The nanobody covered a mostly helical, largely hydrophobic surface with charged residues at its edges, on a DUF7667 family protein from Salipaludibacillus.

Target sequence: MPNPQPVFERYHWLKQKKKNFTLTRDERRDLKECEQFLKIYNRKLGLLETFFYMAYSTEDYEWLHEINNETDKLKGELT

Starting nanobody: QVQLQESGGGLVQPGGSLRLSCAASGSTDSIKAMGWYRQAPGKQRELVAAIANFGLTRYADSVKGRFTISRDNAKNTVYLQMNSLKPEDTAVYYCTAVVSRGRRMYWGQGTQVTVSS

Here is the predicted structure of the unmutated complex.
Amino acid sequence: MPNPQPVFERYHWLKQKKKNFTLTRDERRDLKECEQFLKIYNRKLGLLETFFYMAYSTEDYEWLHEINNETDKLKGELT
Amino acid sequence: QVQLQESGGGLVQPGGSLRLSCAASGSTDSIKAMGWYRQAPGKQRELVAAIANFGLTRYADSVKGRFTISRDNAKNTVYLQMNSLKPEDTAVYYCTAVVSRGRRMYWGQGTQVTVSS
């Protein structure tokens, strides 16, 4: 999964610009691509959160650790 | 608000197979994941397999390659296909479901699986 931080920044910039200005064709395409990426990203994050709750509720610390690692990878927080 | 009904447990010889089923009823639209845990006498309950939306799964290392979890969304039913069963798989198997609202985990009553000569 690519680092999502640049996508968050680009998405925010385009959304702010759109409030007051007409976006170019390229900018509209960019916004759509950002939205698609963020939709997939948020879906994956939600699934990991669901499994985190399962592991937490059953005190499965090995599984919790694995989920935290996968979440860090998803967020682009390289370690 | 979610009720879970398990079936398919029983006695089987080593190397045999069983298929467990768990049907969910009630407020099933809020279910985010379903799964199977097991508990042998004197041991803590442990995860066997879990399945979430879009096919995300998690298996215990001890069952990988032998057990398969699947879900029929139309029936709100989760299955556990257990192949190559071993005596150490002997346990009560519990179905579970996780819902988004209330962050609640529901449990079935359990079904006994016994693997013995």
């Amino acid at each position: 999964m690519p680092n999502p931080q640049p996508v968050f920044e680009r998405y925010h910039w385009l959304k702010q610009k759109k409030k007051n200005f007409t976006l170019t064709r390229d900018e509209r395409r960019d916004l759509k691509e950002c939205e698609q990426f963020l939709k997939i990203y948020n879906r994956k994050l939600g699934l990991l959160e669901t499994f985190f709750y399962m592991a937490y509720s059953t005190e499965d610390y090995e599984w919790l650790h694995e989920i935290n690692n996968e979440t860090d990878k998803l967020k682009g927080e390289l370690t | 608000q979610v009720q879970l009904q398990e079936s398919g447990g029983g006695l089987v010889q080593p190397g045999g197979s069983l298929r467990l089923s768990c049907a969910a009823s009630g407020s099933t639209d809020s279910i985010k994941a379903m799964g199977w845990y097991r508990q042998a006498p004197g041991k803590q309950r442990e995860l066997v397999a879990a399945i979430a939306n879009f096919g995300l799964t998690r298996y215990a290392d001890s069952v990988k390659g032998r057990f398969t979890i699947s879900r029929d969304n139309a029936k709100n039913t989760v299955y556990l296909q257990m192949n190559s069963l071993k005596p150490e798989d002997t346990a009560v198997y519990y179905c579970t479901a996780v819902v988004s609202r209330g962050r609640r985990m529901y449990w079935g009553q359990g079904t006994q699986v016994t693997v013995s000569s």

All structures and binding changes here were computational predictions, not experimental observations. Numbering is sequential along each chain and follows no antibody scheme.

Initially, the binder's CDR2 lay over target Leu47 and Phe51, CDR3 met target Thr50, Tyr53 and Met54, and framework residues reached target Thr58 and Trp63. Each variant was built from and compared with the baseline, meaning the best design so far.

The first variant put phenylalanine in place of binder Ile51 and glutamine in place of Arg58, and ranked lower. Ile51 had only grazed the target, but Arg58 had rested against target Phe51 and Trp63 and formed a salt bridge with Glu66. Neutral glutamine could not supply that charge, a plausible cost, though no reliable pose emerged.

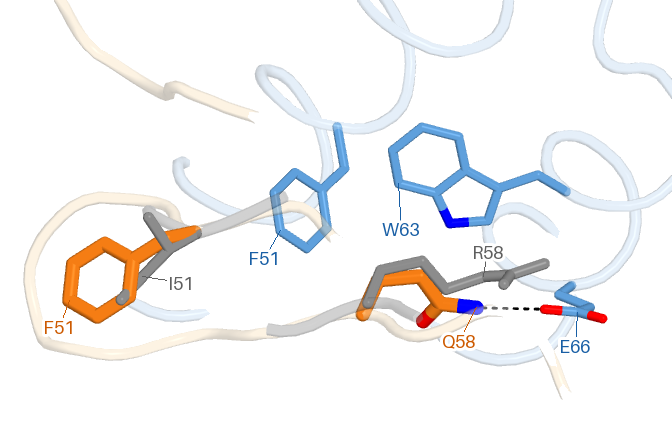
Binder Ile51 to phenylalanine and Arg58 to glutamine near target Phe51, Trp63 and Glu66, with old side chains gray, new ones orange and target residues blue. Dashes in these pictures mark polar contacts in a single prediction; the text counts only contacts that most of the models share.

Glutamine in place of binder Arg58, now with glycine in place of Arg104, was predicted to impair binding severely. Arg104 had only brushed target Tyr53. The complex could not be placed confidently, but glycine may have loosened CDR3 while glutamine removed the charge facing target Glu66.

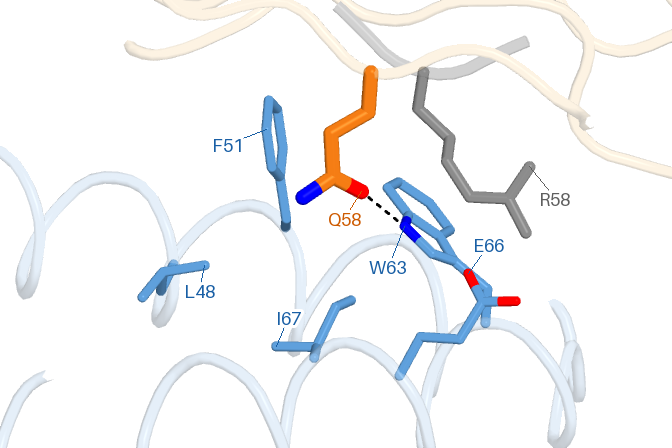
Glutamine in place of binder Arg58, near target Phe51, Trp63 and Glu66.

With valine in place of binder Ile51 and glutamate in place of Arg58, predicted binding was far weaker. No dependable structure resulted, but an acid facing target Glu66 would probably have turned attraction into repulsion.

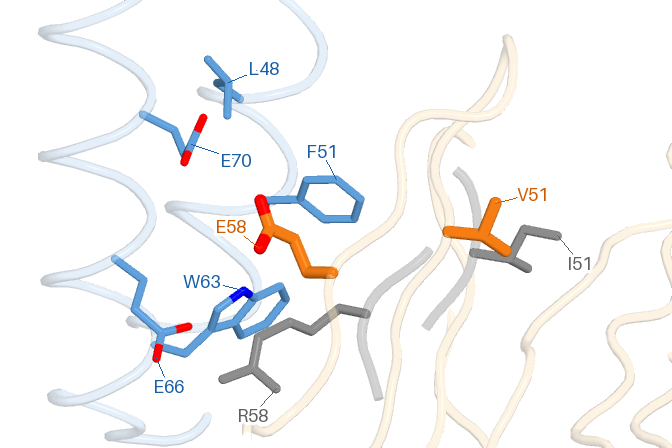
Binder Ile51 to valine and Arg58 to glutamate, near target Phe51, Trp63 and Glu66.

Arginine in place of both binder Ala52 and Leu56 ranked far lower. Both original residues had touched target Phe51, and Leu56 also met target Leu47. Long, charged side chains presumably suited this greasy patch poorly, though their positions were uncertain.

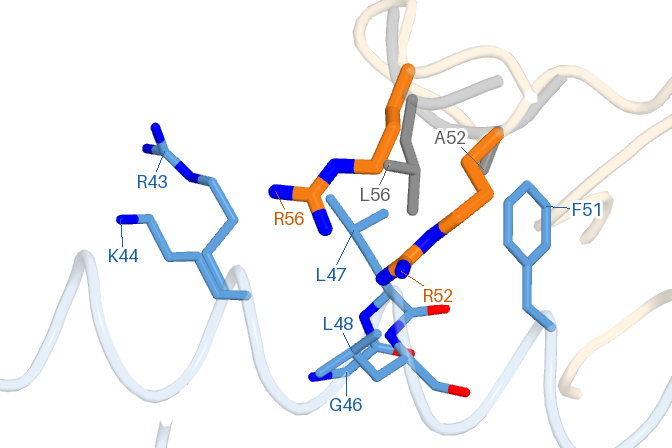
Arginines at binder 52 and 56, overlaid on the earlier pose near target Leu47 and Phe51.

Glycine in place of binder Arg58, alone, was predicted to diminish binding sharply. Although it yielded no trustworthy pose, this variant isolated the position's importance. Glycine offered neither a charge for target Glu66 nor a side chain to cover the aromatic rings nearby.

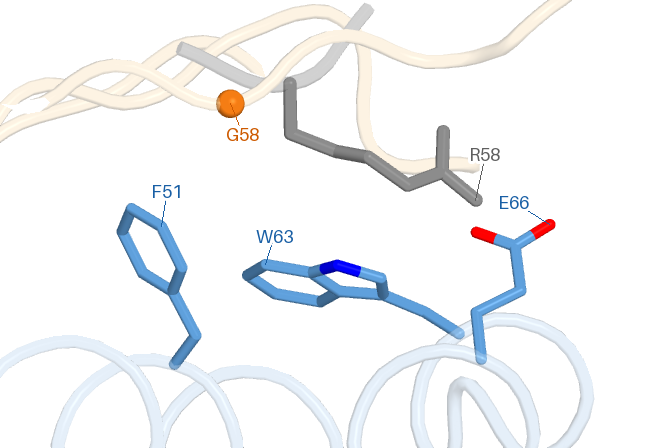
Glycine in place of binder Arg58, near target Phe51, Trp63 and Glu66.

Asparagine in place of binder Lys32, with tyrosine in place of Thr96, ranked far lower. Lys32 had leaned on target Thr50, while Thr96 scarcely reached target Met54. Lost packing or crowding by the ring could have been responsible; no clear pose distinguished them.

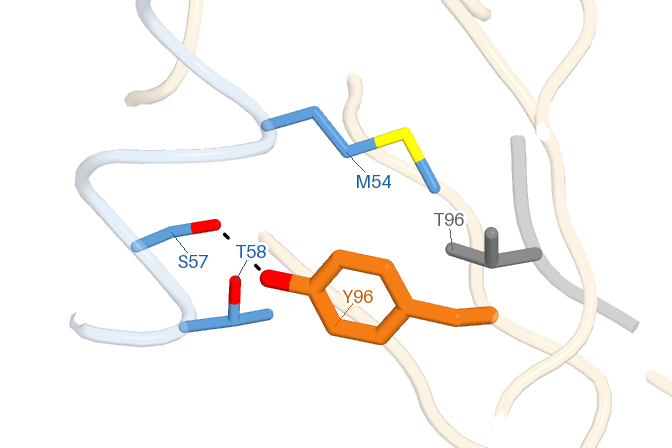
Tyrosine in place of binder Thr96, near target Met54, Ser57 and Thr58.

Leucine in place of binder Val98 and tyrosine in place of Arg103 were predicted to improve binding, and both entered the baseline. Leu98 kept target Thr50 and traded Met54 for Tyr53. Tyr103 still lay against target Tyr53 but exchanged a backbone hydrogen bond there for a hydrogen bond to target Glu49. Binder Tyr37 lost its packing against target Met54. Better nonpolar coverage of the target's tyrosine may have helped, though neither replacement was tested alone.

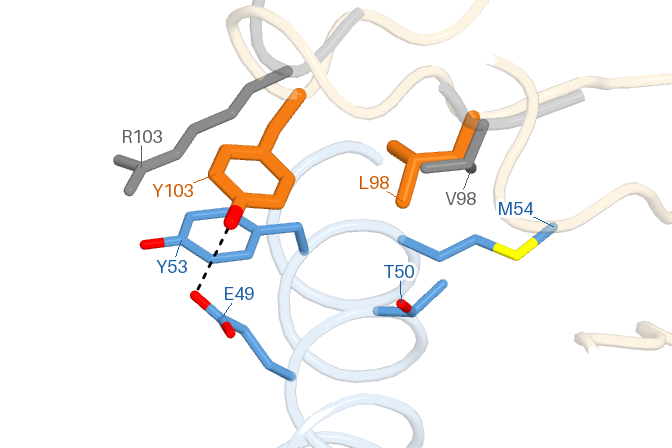
Binder Val98 to leucine and Arg103 to tyrosine, near target Glu49, Thr50, Tyr53 and Met54.

Predicted binding was weaker with valine in place of both binder Ala52 and Thr96. Val52 added target Leu47 and Thr50 to its Phe51 contact, while Val96 stayed marginal. However, binder Phe54 lost target Arg43 and Leu47, and binder Met105 lost target Thr58, suggesting that the extra bulk displaced other contacts.

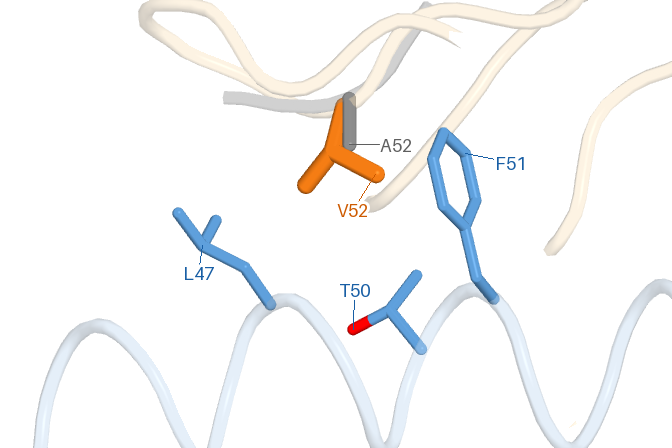
Valine in place of binder Ala52, near target Leu47, Thr50 and Phe51.

A variant with tyrosine in place of binder Asn53 and methionine in place of Tyr103 ranked far lower. Asn53 had hardly met target Leu47, whereas Tyr103 had engaged target Glu49 and Tyr53. Without a credible pose, both crowding in CDR2 and loss of the CDR3 ring remained possible causes.

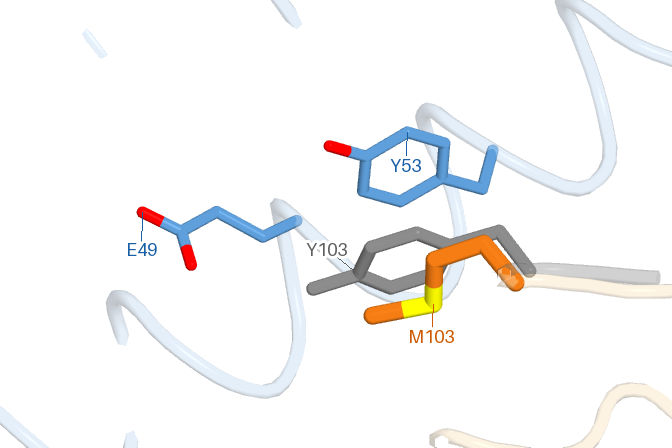
Methionine in place of binder Tyr103, near target Glu49 and Tyr53.

Phenylalanine in place of binder Leu56 was predicted to boost binding and was carried forward. It retained target Leu47 and Phe51 and also reached Lys44 and Leu48. The broader ring apparently covered more of this hydrophobic patch than leucine could.

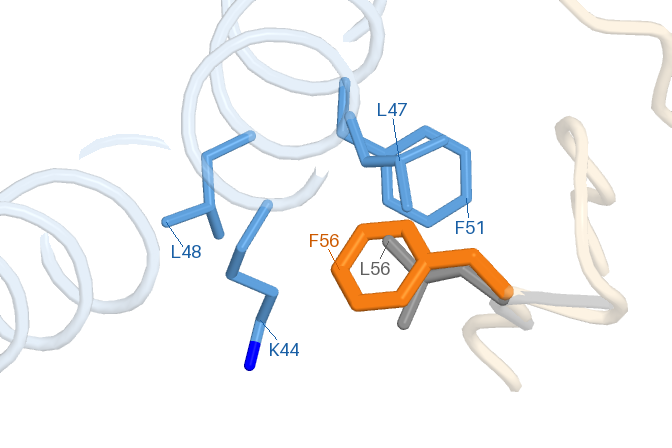
Phenylalanine in place of binder Leu56, near target Lys44, Leu47, Leu48 and Phe51.

Leucine in place of binder Ala52 made predicted binding much weaker. Like valine, it added target Leu47 and Thr50, but binder Tyr37 lost its hydrogen bond to target Thr58, and binder Ala50 and Phe54 lost target Phe51 and Leu47, respectively. A larger residue here seemed to act as a wedge, gaining local contact at the expense of overall fit.

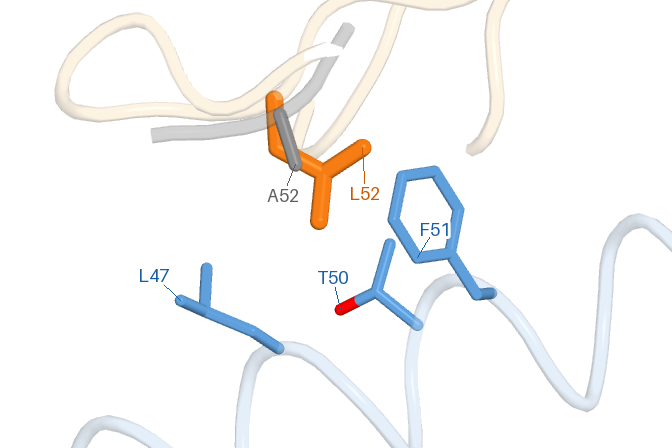
Leucine in place of binder Ala52, near target Leu47, Thr50 and Phe51.

Lysine in place of binder Arg58, with threonine in place of Val99, left predicted binding about the same, so the baseline stayed. Lysine preserved the contacts with target Phe51 and Trp63 and the Glu66 salt bridge, suggesting that either long, positive side chain could serve. Neither residue at binder 99 touched the target consistently.

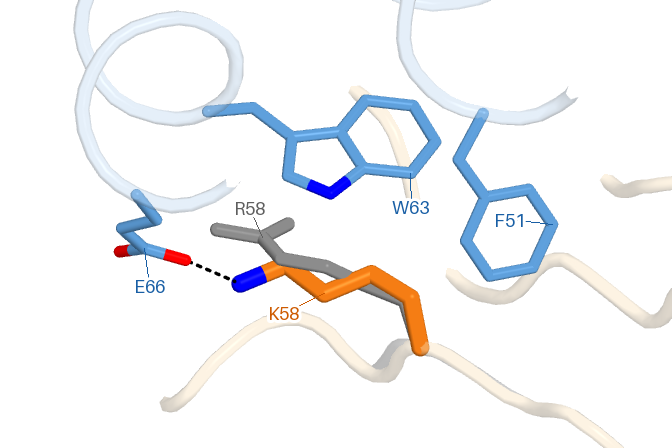
Lysine in place of binder Arg58, near target Phe51, Trp63 and Glu66.

Glycine in place of binder Arg58, this time with serine in place of Thr96, ranked far lower. The pose was unresolved, but Thr96 had made little contact, and removing the arginine had already been enough for a large predicted loss.

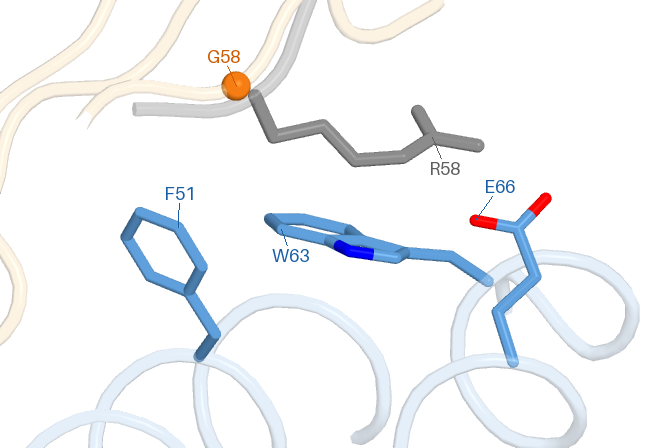
Glycine at binder 58, overlaid on the earlier pose near target Phe51, Trp63 and Glu66.

With serine in place of binder Asn53 and aspartate in place of Gly55, predicted binding was stronger, and both joined the baseline. Ser53 settled against target Leu47 and hydrogen-bonded to target Arg43. Asp55 formed a salt bridge with that same arginine, where glycine had made no lasting contact. These polar interactions apparently outweighed binder Phe54's lost packing against both target residues.

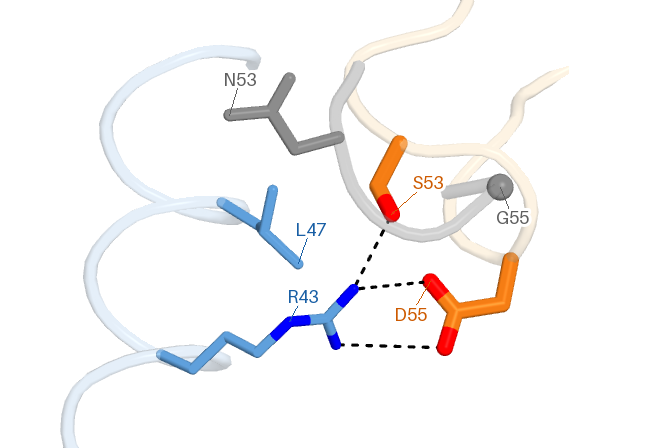
Binder Asn53 to serine and Gly55 to aspartate, near target Arg43 and Leu47.

Valine in place of binder Ala50 and histidine in place of Arg58 were predicted to impair binding greatly. Ala50 had nestled among target Phe51, Met54 and Trp63, probably with little room for branching. Histidine, shorter than arginine and mostly neutral, was an unlikely partner for target Glu66. No reliable structure tested either explanation.

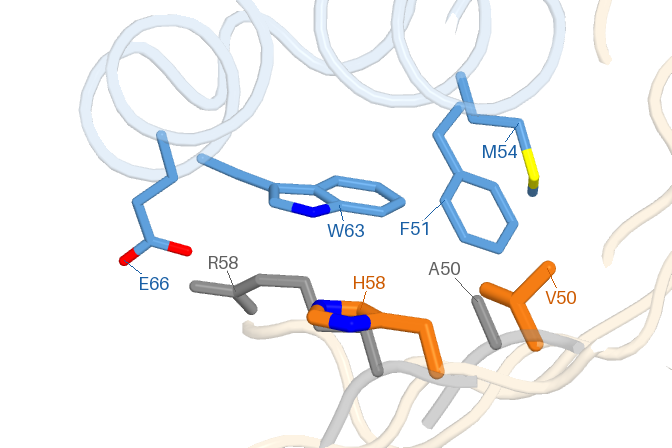
Binder Ala50 to valine and Arg58 to histidine, near target Phe51, Met54, Trp63 and Glu66.

Valine in place of binder Phe56, plus tryptophan in place of Thr96, ranked far lower. The geometry was uncertain, but valine probably could not span target Leu47, Leu48 and Phe51 as the ring had, and tryptophan may have crowded target Met54.

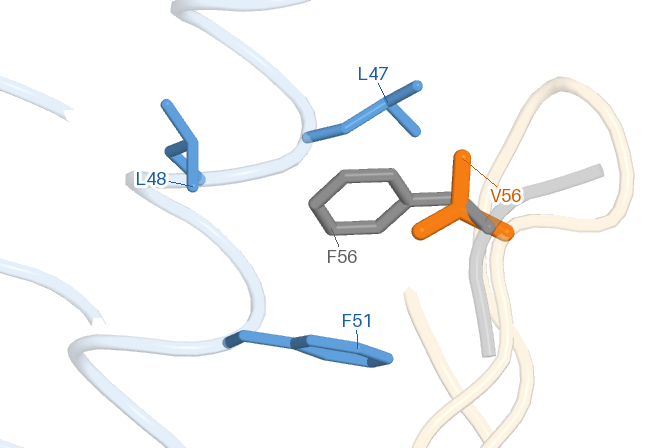
Valine at binder 56, overlaid on the earlier pose near target Leu47, Leu48 and Phe51.

Restoring asparagine in place of binder Ser53 and arginine in place of Tyr103 was predicted to diminish binding. Tyr103 had by then only rested against target Tyr53; arginine kept that contact, adding a hydrogen bond to it and a salt bridge to target Glu49. Meanwhile, target Arg43 lost its bonds to binder positions 53 and 55, which may have mattered more.

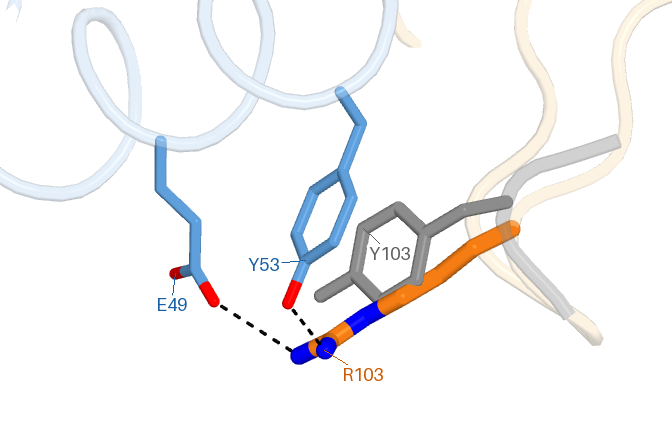
Arginine in place of binder Tyr103, near target Glu49 and Tyr53.

Glutamine in place of binder Ser53 and methionine in place of Phe56 gave weaker predicted binding. Gln53 scarcely reached target Leu47, Met56 missed target Leu48, and both polar bonds to target Arg43 disappeared again. Binder Lys32 regained target Thr50, and binder Phe54 regained target Arg43 and Leu47, apparently without compensating.

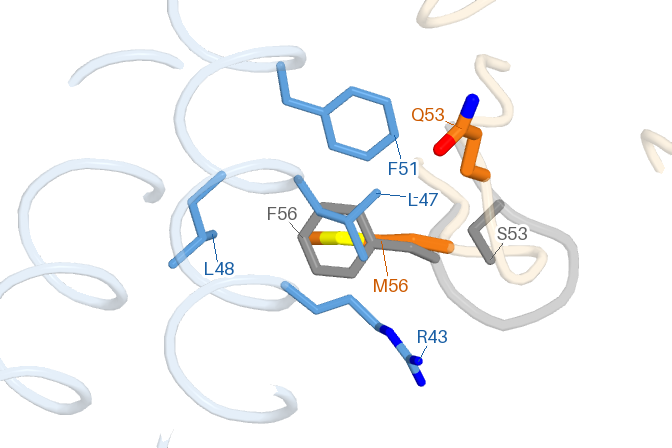
Binder Ser53 to glutamine and Phe56 to methionine, near target Arg43, Leu47, Leu48 and Phe51.

The best design overall carried Ser53, Asp55, Phe56, Leu98 and Tyr103. It ranked far higher than the start, with moderate confidence in its modelled interface.

Final nanobody: QVQLQESGGGLVQPGGSLRLSCAASGSTDSIKAMGWYRQAPGKQRELVAAIASFDFTRYADSVKGRFTISRDNAKNTVYLQMNSLKPEDTAVYYCTALVSRGYRMYWGQGTQVTVSS

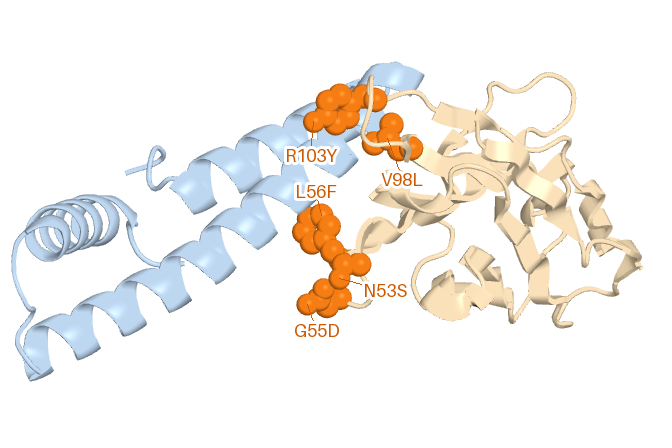
The final complex, with the target pale blue, the binder pale orange and side chains changed from the start as orange spheres.

The predictions favored a long, positive side chain at binder 58, covering target Phe51 and Trp63 while pairing with Glu66, and phenylalanine at binder 56 over target Leu47, Leu48 and Phe51. Two pairs were favored as units: binder Ser53 and Asp55 around target Arg43, and binder Leu98 and Tyr103 around target Tyr53. Binder Tyr37, Met105 and Trp107 met target Thr58, and the binder's own Leu47 met target Trp63, but these were never varied.

On the binder, the predictions argued against enlarging Ala52 or putting neutral or acidic residues at 58. Less certainly, since the replacements came in pairs, they also disfavored enlarging Ala50 or Ser53 and placing an aromatic ring at 96.